Student: The target is a SprT-like domain-containing protein from Gammaproteobacteria, and the site is a patch of helices with an adjoining loop. The binder is a nanobody.

The target sequence is: MDSTDAIAALMSWAVMLSHYPSPTHLPVIEYAPHRFFVEHACGGKKCGAIGWYDNQGTIYIDERLKSQDTVSTRGLIVHEMVHYLQDLSGKFDPTGCRDSRLREQEAYAIQREFIARAAGQAAFLTVMFRDC

The starting nanobody is: QVQLQESGGGLVQAGGSLRLSCVASGRTVSDLLTVWFRQAPGKERKFVAAIFGDRTKYAESVKGRFTISRDNAKNTVHLQMNSLKPEDTAVYYCHSLDFSSGESYWGKGTQVTVSS

Structure prediction before any mutation:
Amino acid sequence: MDSTDAIAALMSWAVMLSHYPSPTHLPVIEYAPHRFFVEHACGGKKCGAIGWYDNQGTIYIDERLKSQDTVSTRGLIVHEMVHYLQDLSGKFDPTGCRDSRLREQEAYAIQREFIARAAGQAAFLTVMFRDC
Amino acid sequence: QVQLQESGGGLVQAGGSLRLSCVASGRTVSDLLTVWFRQAPGKERKFVAAIFGDRTKYAESVKGRFTISRDNAKNTVHLQMNSLKPEDTAVYYCHSLDFSSGESYWGKGTQVTVSS
């Protein structure tokens, strides 16, 4: 999922399901190997992260998902798009642990709603938060 | 299969109004996220407005001038465009995403030209 039209469509969903305004610019989607997520999302410790937003307009998705246009993959991208919208909003302290939990709580909630609507039933997600 | 047909484009003087329509077939519009995009020559498609259920969203550049609405009886989404400016000149596309299938559909577009 890397065409400009597909990215715009998913951003339309992220905006519609959130309280954020439509952004002037779309985020860039990049694909990366798992070790990238271990380093950047998980502080070098082994983890299951497969998506990450860099706070600079780029969303990274695990490269194994590049050829898969599934509800789950779209939901993951929507989750990271919520982080993009949060970044643009200026409402969160990027260094604050409490704000990190609030950002993830919101992103998971919107991801869950997206997947539930796409599947026509309740969505079950394993959520991961850092303790403060 | 969802099919989308836009209509209502044309030539209008600045300050004028147009009403675009996007007629859907194959699904009810109430079950779709419908988005209007526009594309000026040589530029990327840009978000204009969207409607899903009772929710609407607008690009900042059109807020207060454009209104998106849905007519369930005619299975149609409308874009009312008031106070048109030359910079609104573009091909306007209707786009929908069907949550049930995960498929997305594009209309063929309708030209809007705003002259000074």

How do the two meet?

Tutor: The structures and outcomes here all come from prediction, so treat them as plausible estimates rather than measurements. Numbering runs sequentially along each chain, without an antibody scheme. The binder's L33, F52, L97 and F99 gather around the target's W13, while its R55 and K57 lie against the target's M16. Framework residues add contacts with the target's D5, A8 and S22. Each step mutates the current lead, which at first is the starting design.

Student: What does L33Y/F52M do?

Tutor: It is computed to be unfavorable, so the starting design stays. L33 in CDR1 rests on the target's S12, W13 and M16, and F52 in CDR2 on W13, M16 and R117. With tyrosine and methionine there, the binder has no reliable placement. A larger ring may crowd the first spot, or a flexible chain may fill the second poorly.

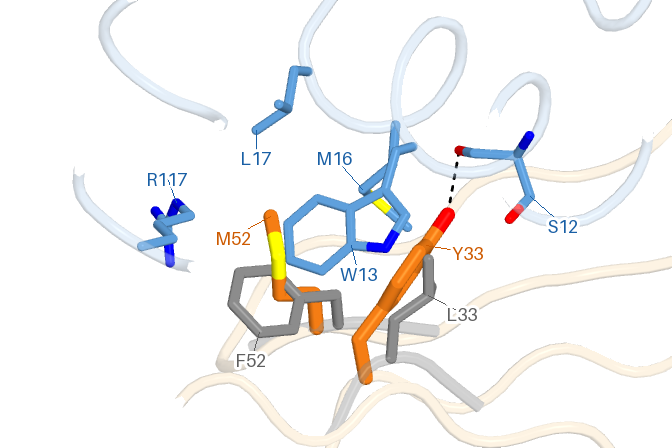
L33Y/F52M is shown with old side chains in gray, new ones in orange, and target residues including W13, M16 and R117 in blue. Only one of the repeated predictions is pictured each time, with dashes for its possible hydrogen bonds; the text counts only contacts that most of the models share.

Student: And L33R/L97R?

Tutor: That pair is predicted to diminish binding and is dropped. Both leucines, the second in CDR3, touch the target's W13, and no dependable pose emerges once they are arginines. Burying two charges against a largely nonpolar surface is a likely cost.

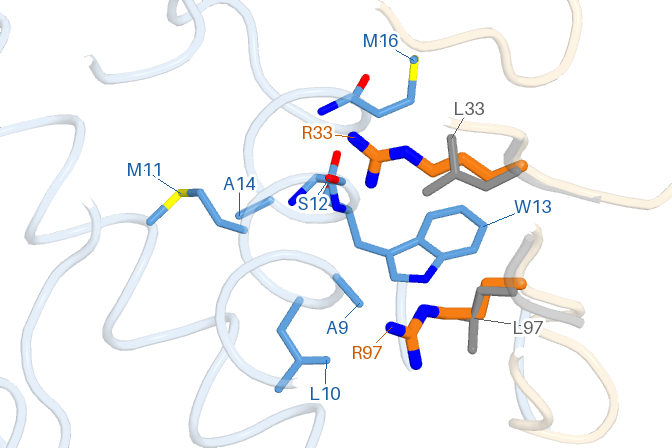
L33R/L97R is overlaid on the earlier pose, near the target's A9, S12, W13 and M16.

Student: How about I51V/F99V?

Tutor: It is predicted to boost binding and becomes the current lead. Position 51 in CDR2 only grazes the target's M16 either way. In CDR3, V99 keeps the phenylalanine's contacts with the target's W13, F114 and A118, gives up R117, and gains a backbone hydrogen bond to R74. The binder's S100 also bonds to R74 through its backbone, and L97 reaches the target's L10. A smaller side chain may let the loop settle closer, though neither mutation is tested alone.

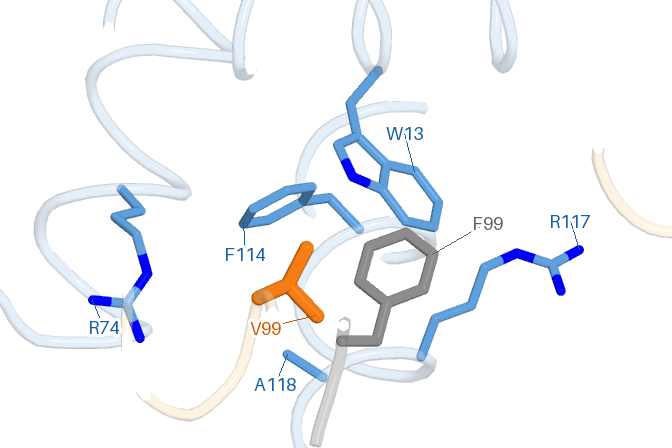
F99V is shown among the target's W13, R74, F114 and A118, with the old binder overlaid on the new pose.

Student: What happens with V99W/G102V?

Tutor: This step is predicted to destabilize the complex and is not kept. W99 regains the target's R117 but loses the backbone bond to R74. V102 contacts and hydrogen-bonds to R74, which glycine hardly reached, yet S100 loses its own bond there and L97 leaves the target's L10. The added bulk seems to undo the previous fit of CDR3.

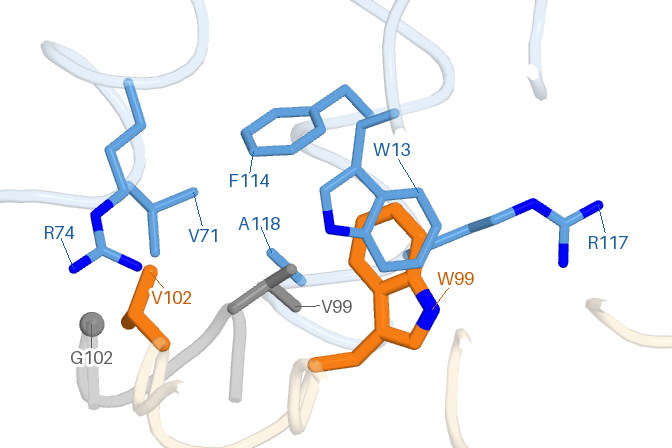
V99W/G102V appears beside the target's W13, R74, F114 and R117, with the old binder overlaid on the new pose.

Student: What about the single mutation K57M?

Tutor: It is predicted to be severely damaging, so lysine stays. K57 in CDR2 lies along the target's V15 and M16 and hydrogen-bonds to the backbone of V15, S18 and Y20. Methionine offers a similar nonpolar stalk but has no amino group to donate those bonds, and the variant cannot be placed with confidence. That suggests the lysine tip is an important anchor.

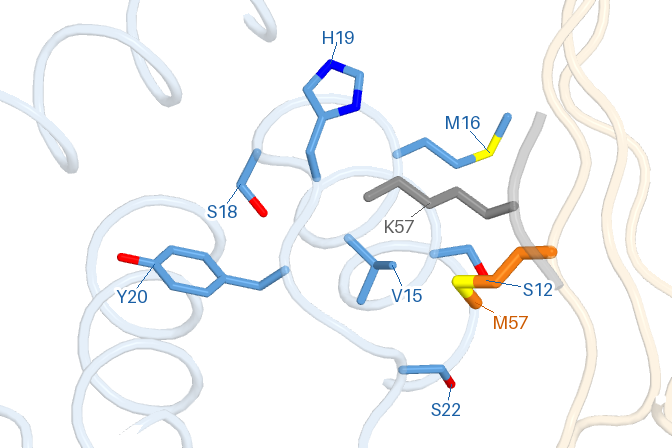
K57M is shown beside the target's V15, M16, S18 and Y20.

Student: How does L33I/R55Q fare?

Tutor: It is computed to be strongly unfavorable and is discarded. R55 in CDR2 leans on the target's M16 and forms a salt bridge with E113, although it sits near the like-charged R117. Glutamine removes the binder's charge there, while isoleucine changes the shape presented to the target's S12, W13 and M16. No trustworthy pose results, and either mutation could be responsible.

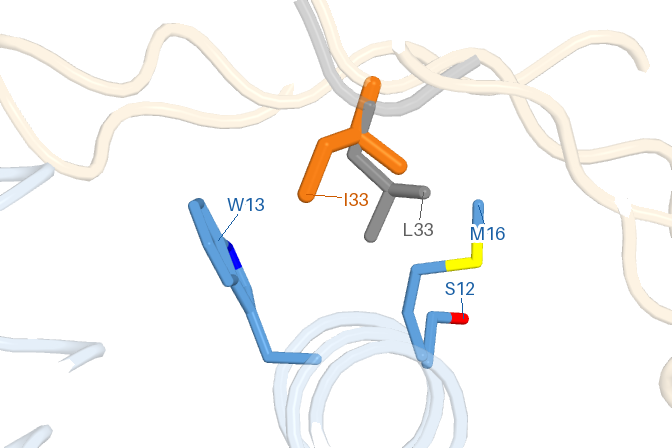
L33I is drawn against the target's S12, W13 and M16.

Student: And L33K/S100W?

Tutor: Binding is predicted to diminish sharply, leaving the current lead unchanged. Lysine puts a charge into the leucine's nonpolar seat, and tryptophan adds bulk where the backbone of S100 bonds to the target's R74. Both are plausible problems, but the complex is too uncertain to show new contacts.

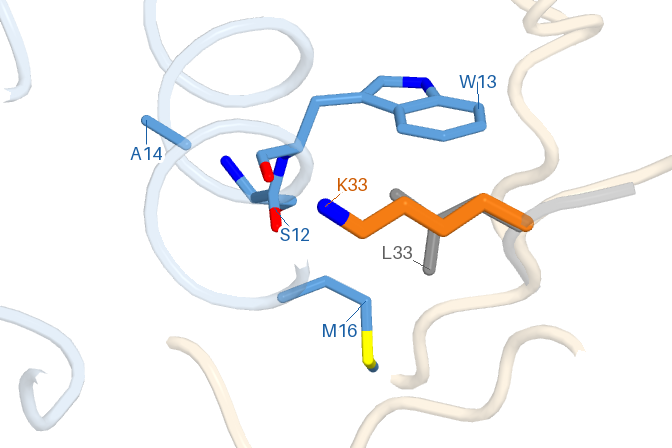
L33K is overlaid on the earlier pose, by the target's S12, W13 and M16.

Student: What does L97A do?

Tutor: It is predicted to stabilize the complex and is carried forward. L97 touches the target's A9, L10 and W13, whereas alanine keeps only W13. V99 picks up the target's R117, but the framework loses F37's contact with A8 and R45's salt bridge with D5. These contacts do not readily explain the gain; perhaps leucine is a tight fit against the helix.

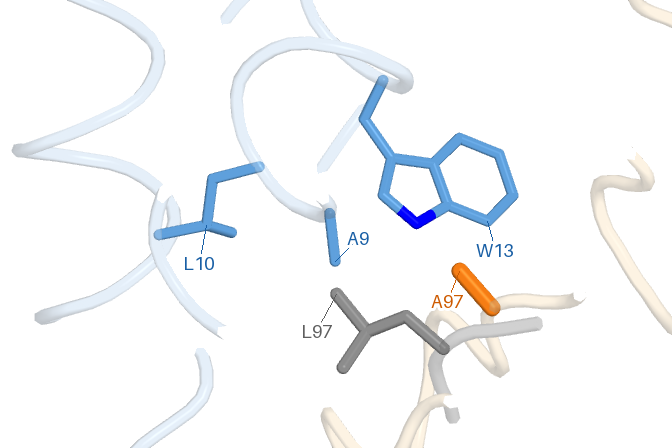
L97A is shown facing the target's A9, L10 and W13.

Student: How does R55N/S100T compare?

Tutor: The pair is computed to be unfavorable and is set aside. The short, neutral N55 loses the salt bridge to the target's E113 and scarcely reaches M16. S100 rests on the target's A118 in the current lead, while threonine only skims it. Any relief from repulsion by the target's R117 apparently fails to cover these losses.

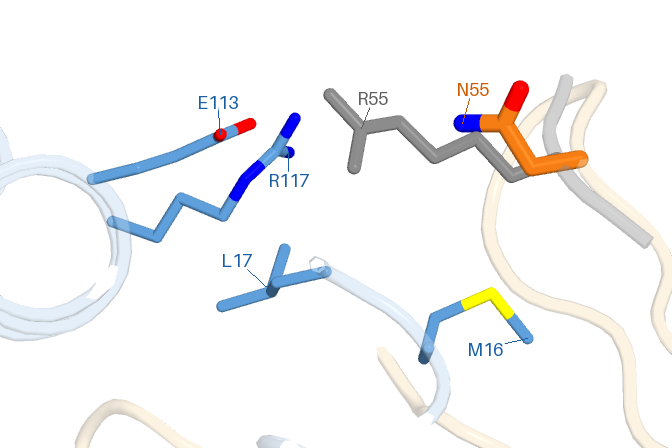
R55N appears with the target's M16, E113 and R117.

Student: What about L33I/E103D?

Tutor: It is predicted to diminish binding, so neither mutation stays. I33 meets the same target residues as leucine, S12, W13 and M16, and position 103 in CDR3 has no lasting contact before or after. Elsewhere, A97 slips off the target's W13, and S100 trades its packing against A118 for a hydrogen bond to that residue's backbone. Isoleucine's branching may shift the fit, but an indirect effect of D103 remains possible.

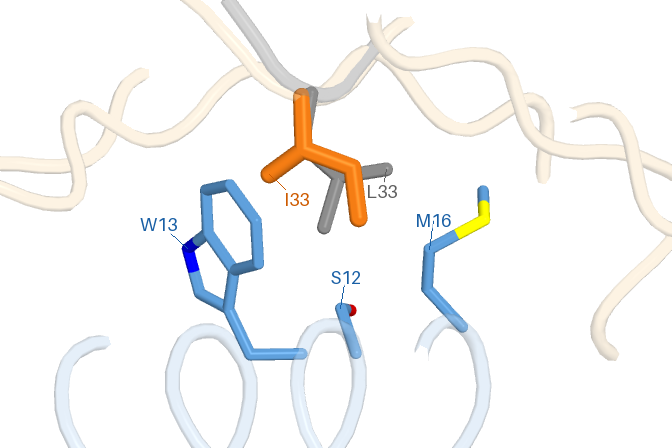
The target's S12, W13 and M16 are drawn around L33I.

Student: And V99A/S100A?

Tutor: This step is predicted to be advantageous and gives the new current lead. A99 still touches the target's W13, F114 and A118, though no longer R117, and A100 retains the serine's contact with A118. Both now form backbone hydrogen bonds to the target's R74. Small side chains plausibly let the main chain approach that arginine.

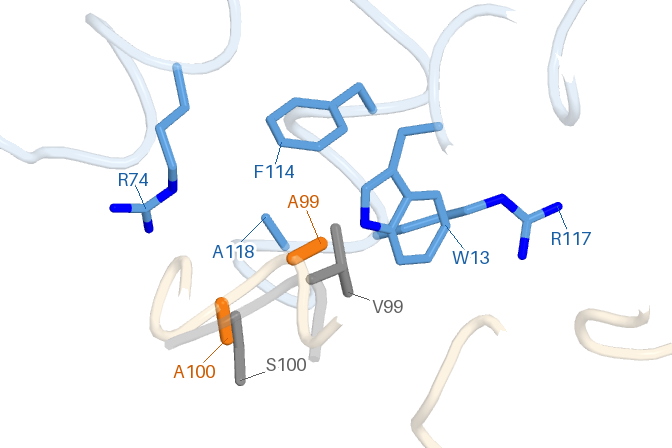
V99A/S100A is shown among the target's W13, R74, F114 and A118.

Student: What comes of L33W/V35Q/H95L?

Tutor: The trio is predicted to destabilize the complex greatly and is rejected. It puts a large ring in L33's place by the target's W13, a longer polar chain where V35 in CDR1 brushes S12, and leucine where H95 in CDR3 meets A9. No convincing pose remains. Crowding is a reasonable guess, but it cannot be pinned on one mutation.

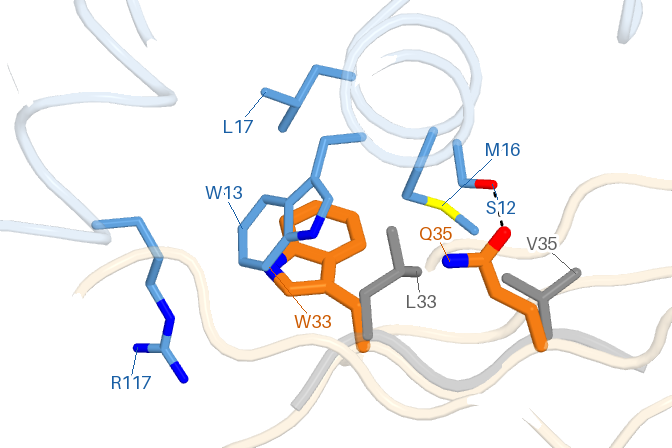
L33W/V35Q is drawn near the target's S12, W13, M16 and R117.

Student: What does A100Y do alone?

Tutor: It is computed to be unfavorable, and alanine stays. Tyrosine keeps both the backbone bond to the target's R74 and the contact with A118. Its ring finds no new partner, but the contacts do not reveal why it fares worse.

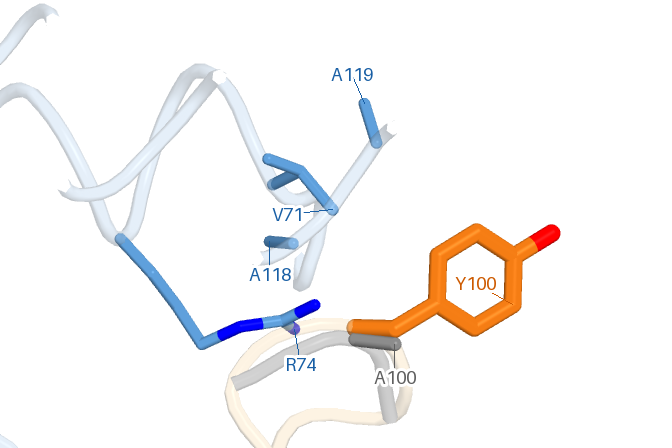
A100Y is shown beside the target's V71, R74 and A118.

Student: And combined, as F52P/A100Y?

Tutor: That is predicted to be highly damaging and is also dropped. Proline removes the ring lying against the target's W13, M16 and R117 and constrains the CDR2 backbone, and the binder has no reliable pose. Since A100Y alone costs less on the same lead, F52P probably accounts for the extra harm.

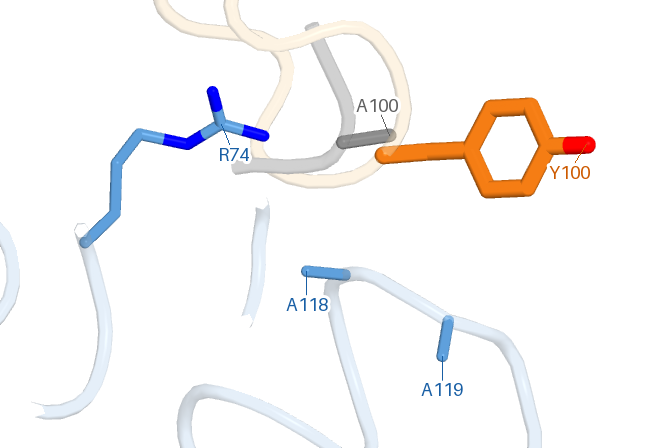
A100Y appears with the target's R74, A118 and A119.

Student: How about V35H/G102A?

Tutor: It is predicted to destabilize the complex, so the current lead holds. H35, like valine, only brushes the target's S12, and A102 makes glancing contacts with M1, A6, D69 and R74, where glycine grazes just R74. A99 gains the target's R117, but F47 leaves S22, H95 leaves A9, and W106 loses a hydrogen bond to D5. The larger residues may nudge the binder out of position.

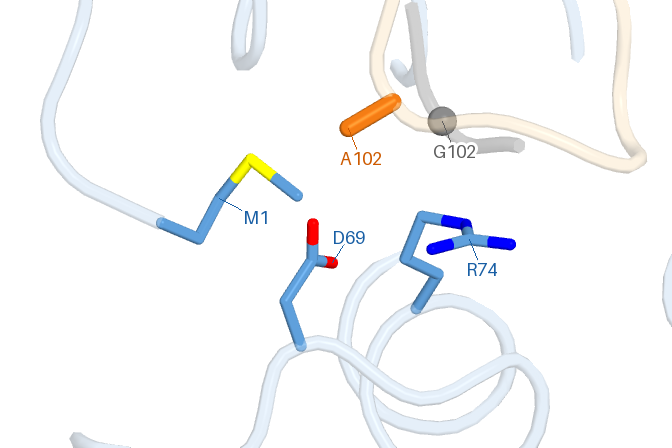
G102A is drawn with the target's M1, D69 and R74.

Student: What happens with F52Y/H95A/A97P?

Tutor: It is computed to be favorable, and all three mutations join the current lead. Y52 keeps the ring contacts with the target's W13, M16 and R117 and adds a hydrogen bond to R117, presumably through its hydroxyl. A95 gives up the target's A9, while P97 stays on A9 and swaps packing against W13 for a backbone hydrogen bond to it. In the framework, F37 regains the target's A8, R45 regains its salt bridge with D5, and K46 bonds to the backbone of T24, though W106 loses its bond to D5. The credit cannot be divided among the three.

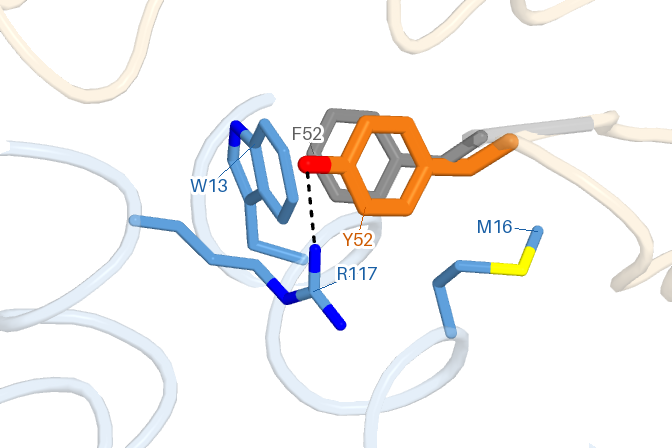
F52Y is shown against the target's W13, M16 and R117.

Student: What about R55Y/S101W?

Tutor: Binding is predicted to diminish greatly, and the pair is not kept. Y55 hardly reaches the target's M16, losing arginine's packing there, its bond to that backbone and its salt bridge with E113. Position 101 in CDR3 only grazes the target's R74 as either residue. The contacts point toward R55Y, although this step does not isolate it.

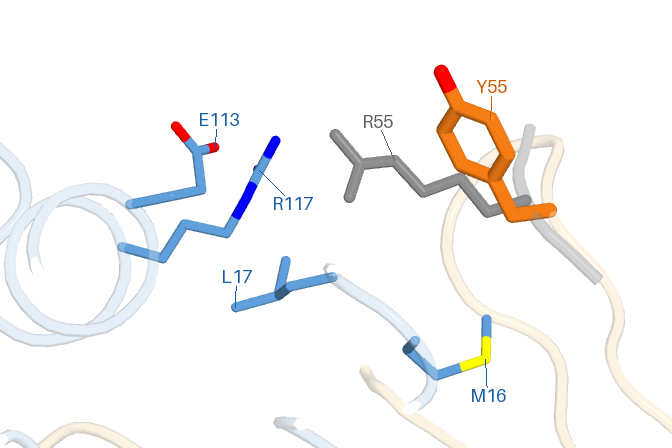
R55Y appears beside the target's M16, E113 and R117.

Student: And L33S?

Tutor: It is computed to be very unfavorable, so leucine remains. Serine still touches the target's W13 but loses S12 and M16, and the binder's V35 now meets S12 instead. This single change suggests that leucine's nonpolar bulk is needed to fill the space.

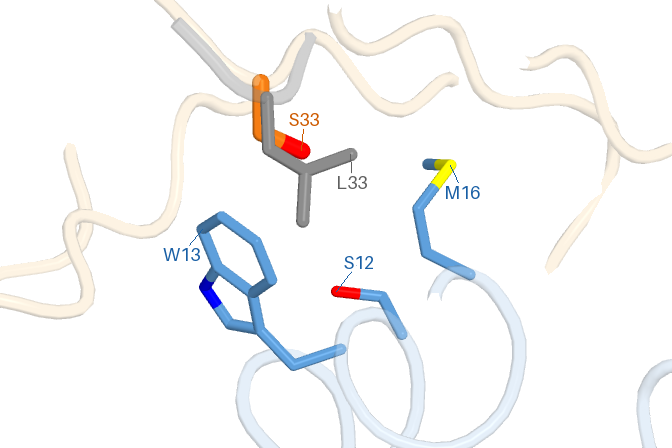
L33S is drawn with the target's S12, W13 and M16.

Student: Which design comes out best overall?

Tutor: The one carrying I51V/F52Y/H95A/L97P/F99A/S100A relative to the start. It is predicted to bind far better than the starting design, and its interface is modelled with confidence.

Its sequence is: QVQLQESGGGLVQAGGSLRLSCVASGRTVSDLLTVWFRQAPGKERKFVAAVYGDRTKYAESVKGRFTISRDNAKNTVHLQMNSLKPEDTAVYYCASPDAASGESYWGKGTQVTVSS

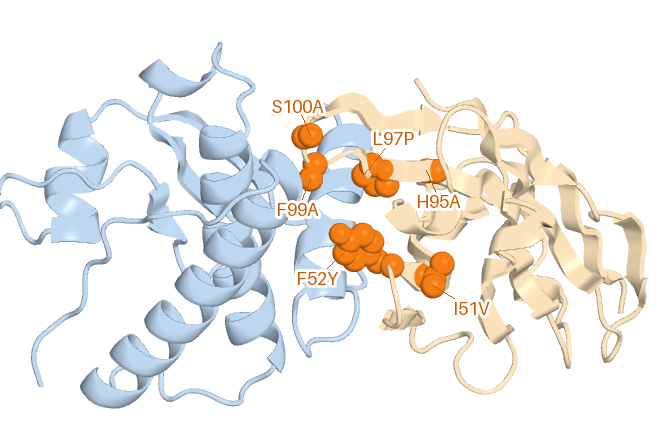
The whole final complex is shown with the target in pale blue, the binder in pale orange, and side chains that differ from the start as orange spheres.

Student: So what does this target want from a binder?

Tutor: The predictions favor a nonpolar core over the target's W13 and M16, made by leucine at binder position 33 and an aromatic ring at 52, where tyrosine can also bond to R117. Beside it they favor two long, positive side chains: K57 for the target's backbone at S18 and Y20, and R55 for E113. In CDR3 they favor compact residues, alanine or proline at 97 and alanine at 99 and 100, with the backbone bonding to the target's R74. They argue against replacing L33, removing the charge at 55 or 57, putting proline at 52, and adding bulk from 99 to 102, though much of that evidence comes from combined mutations.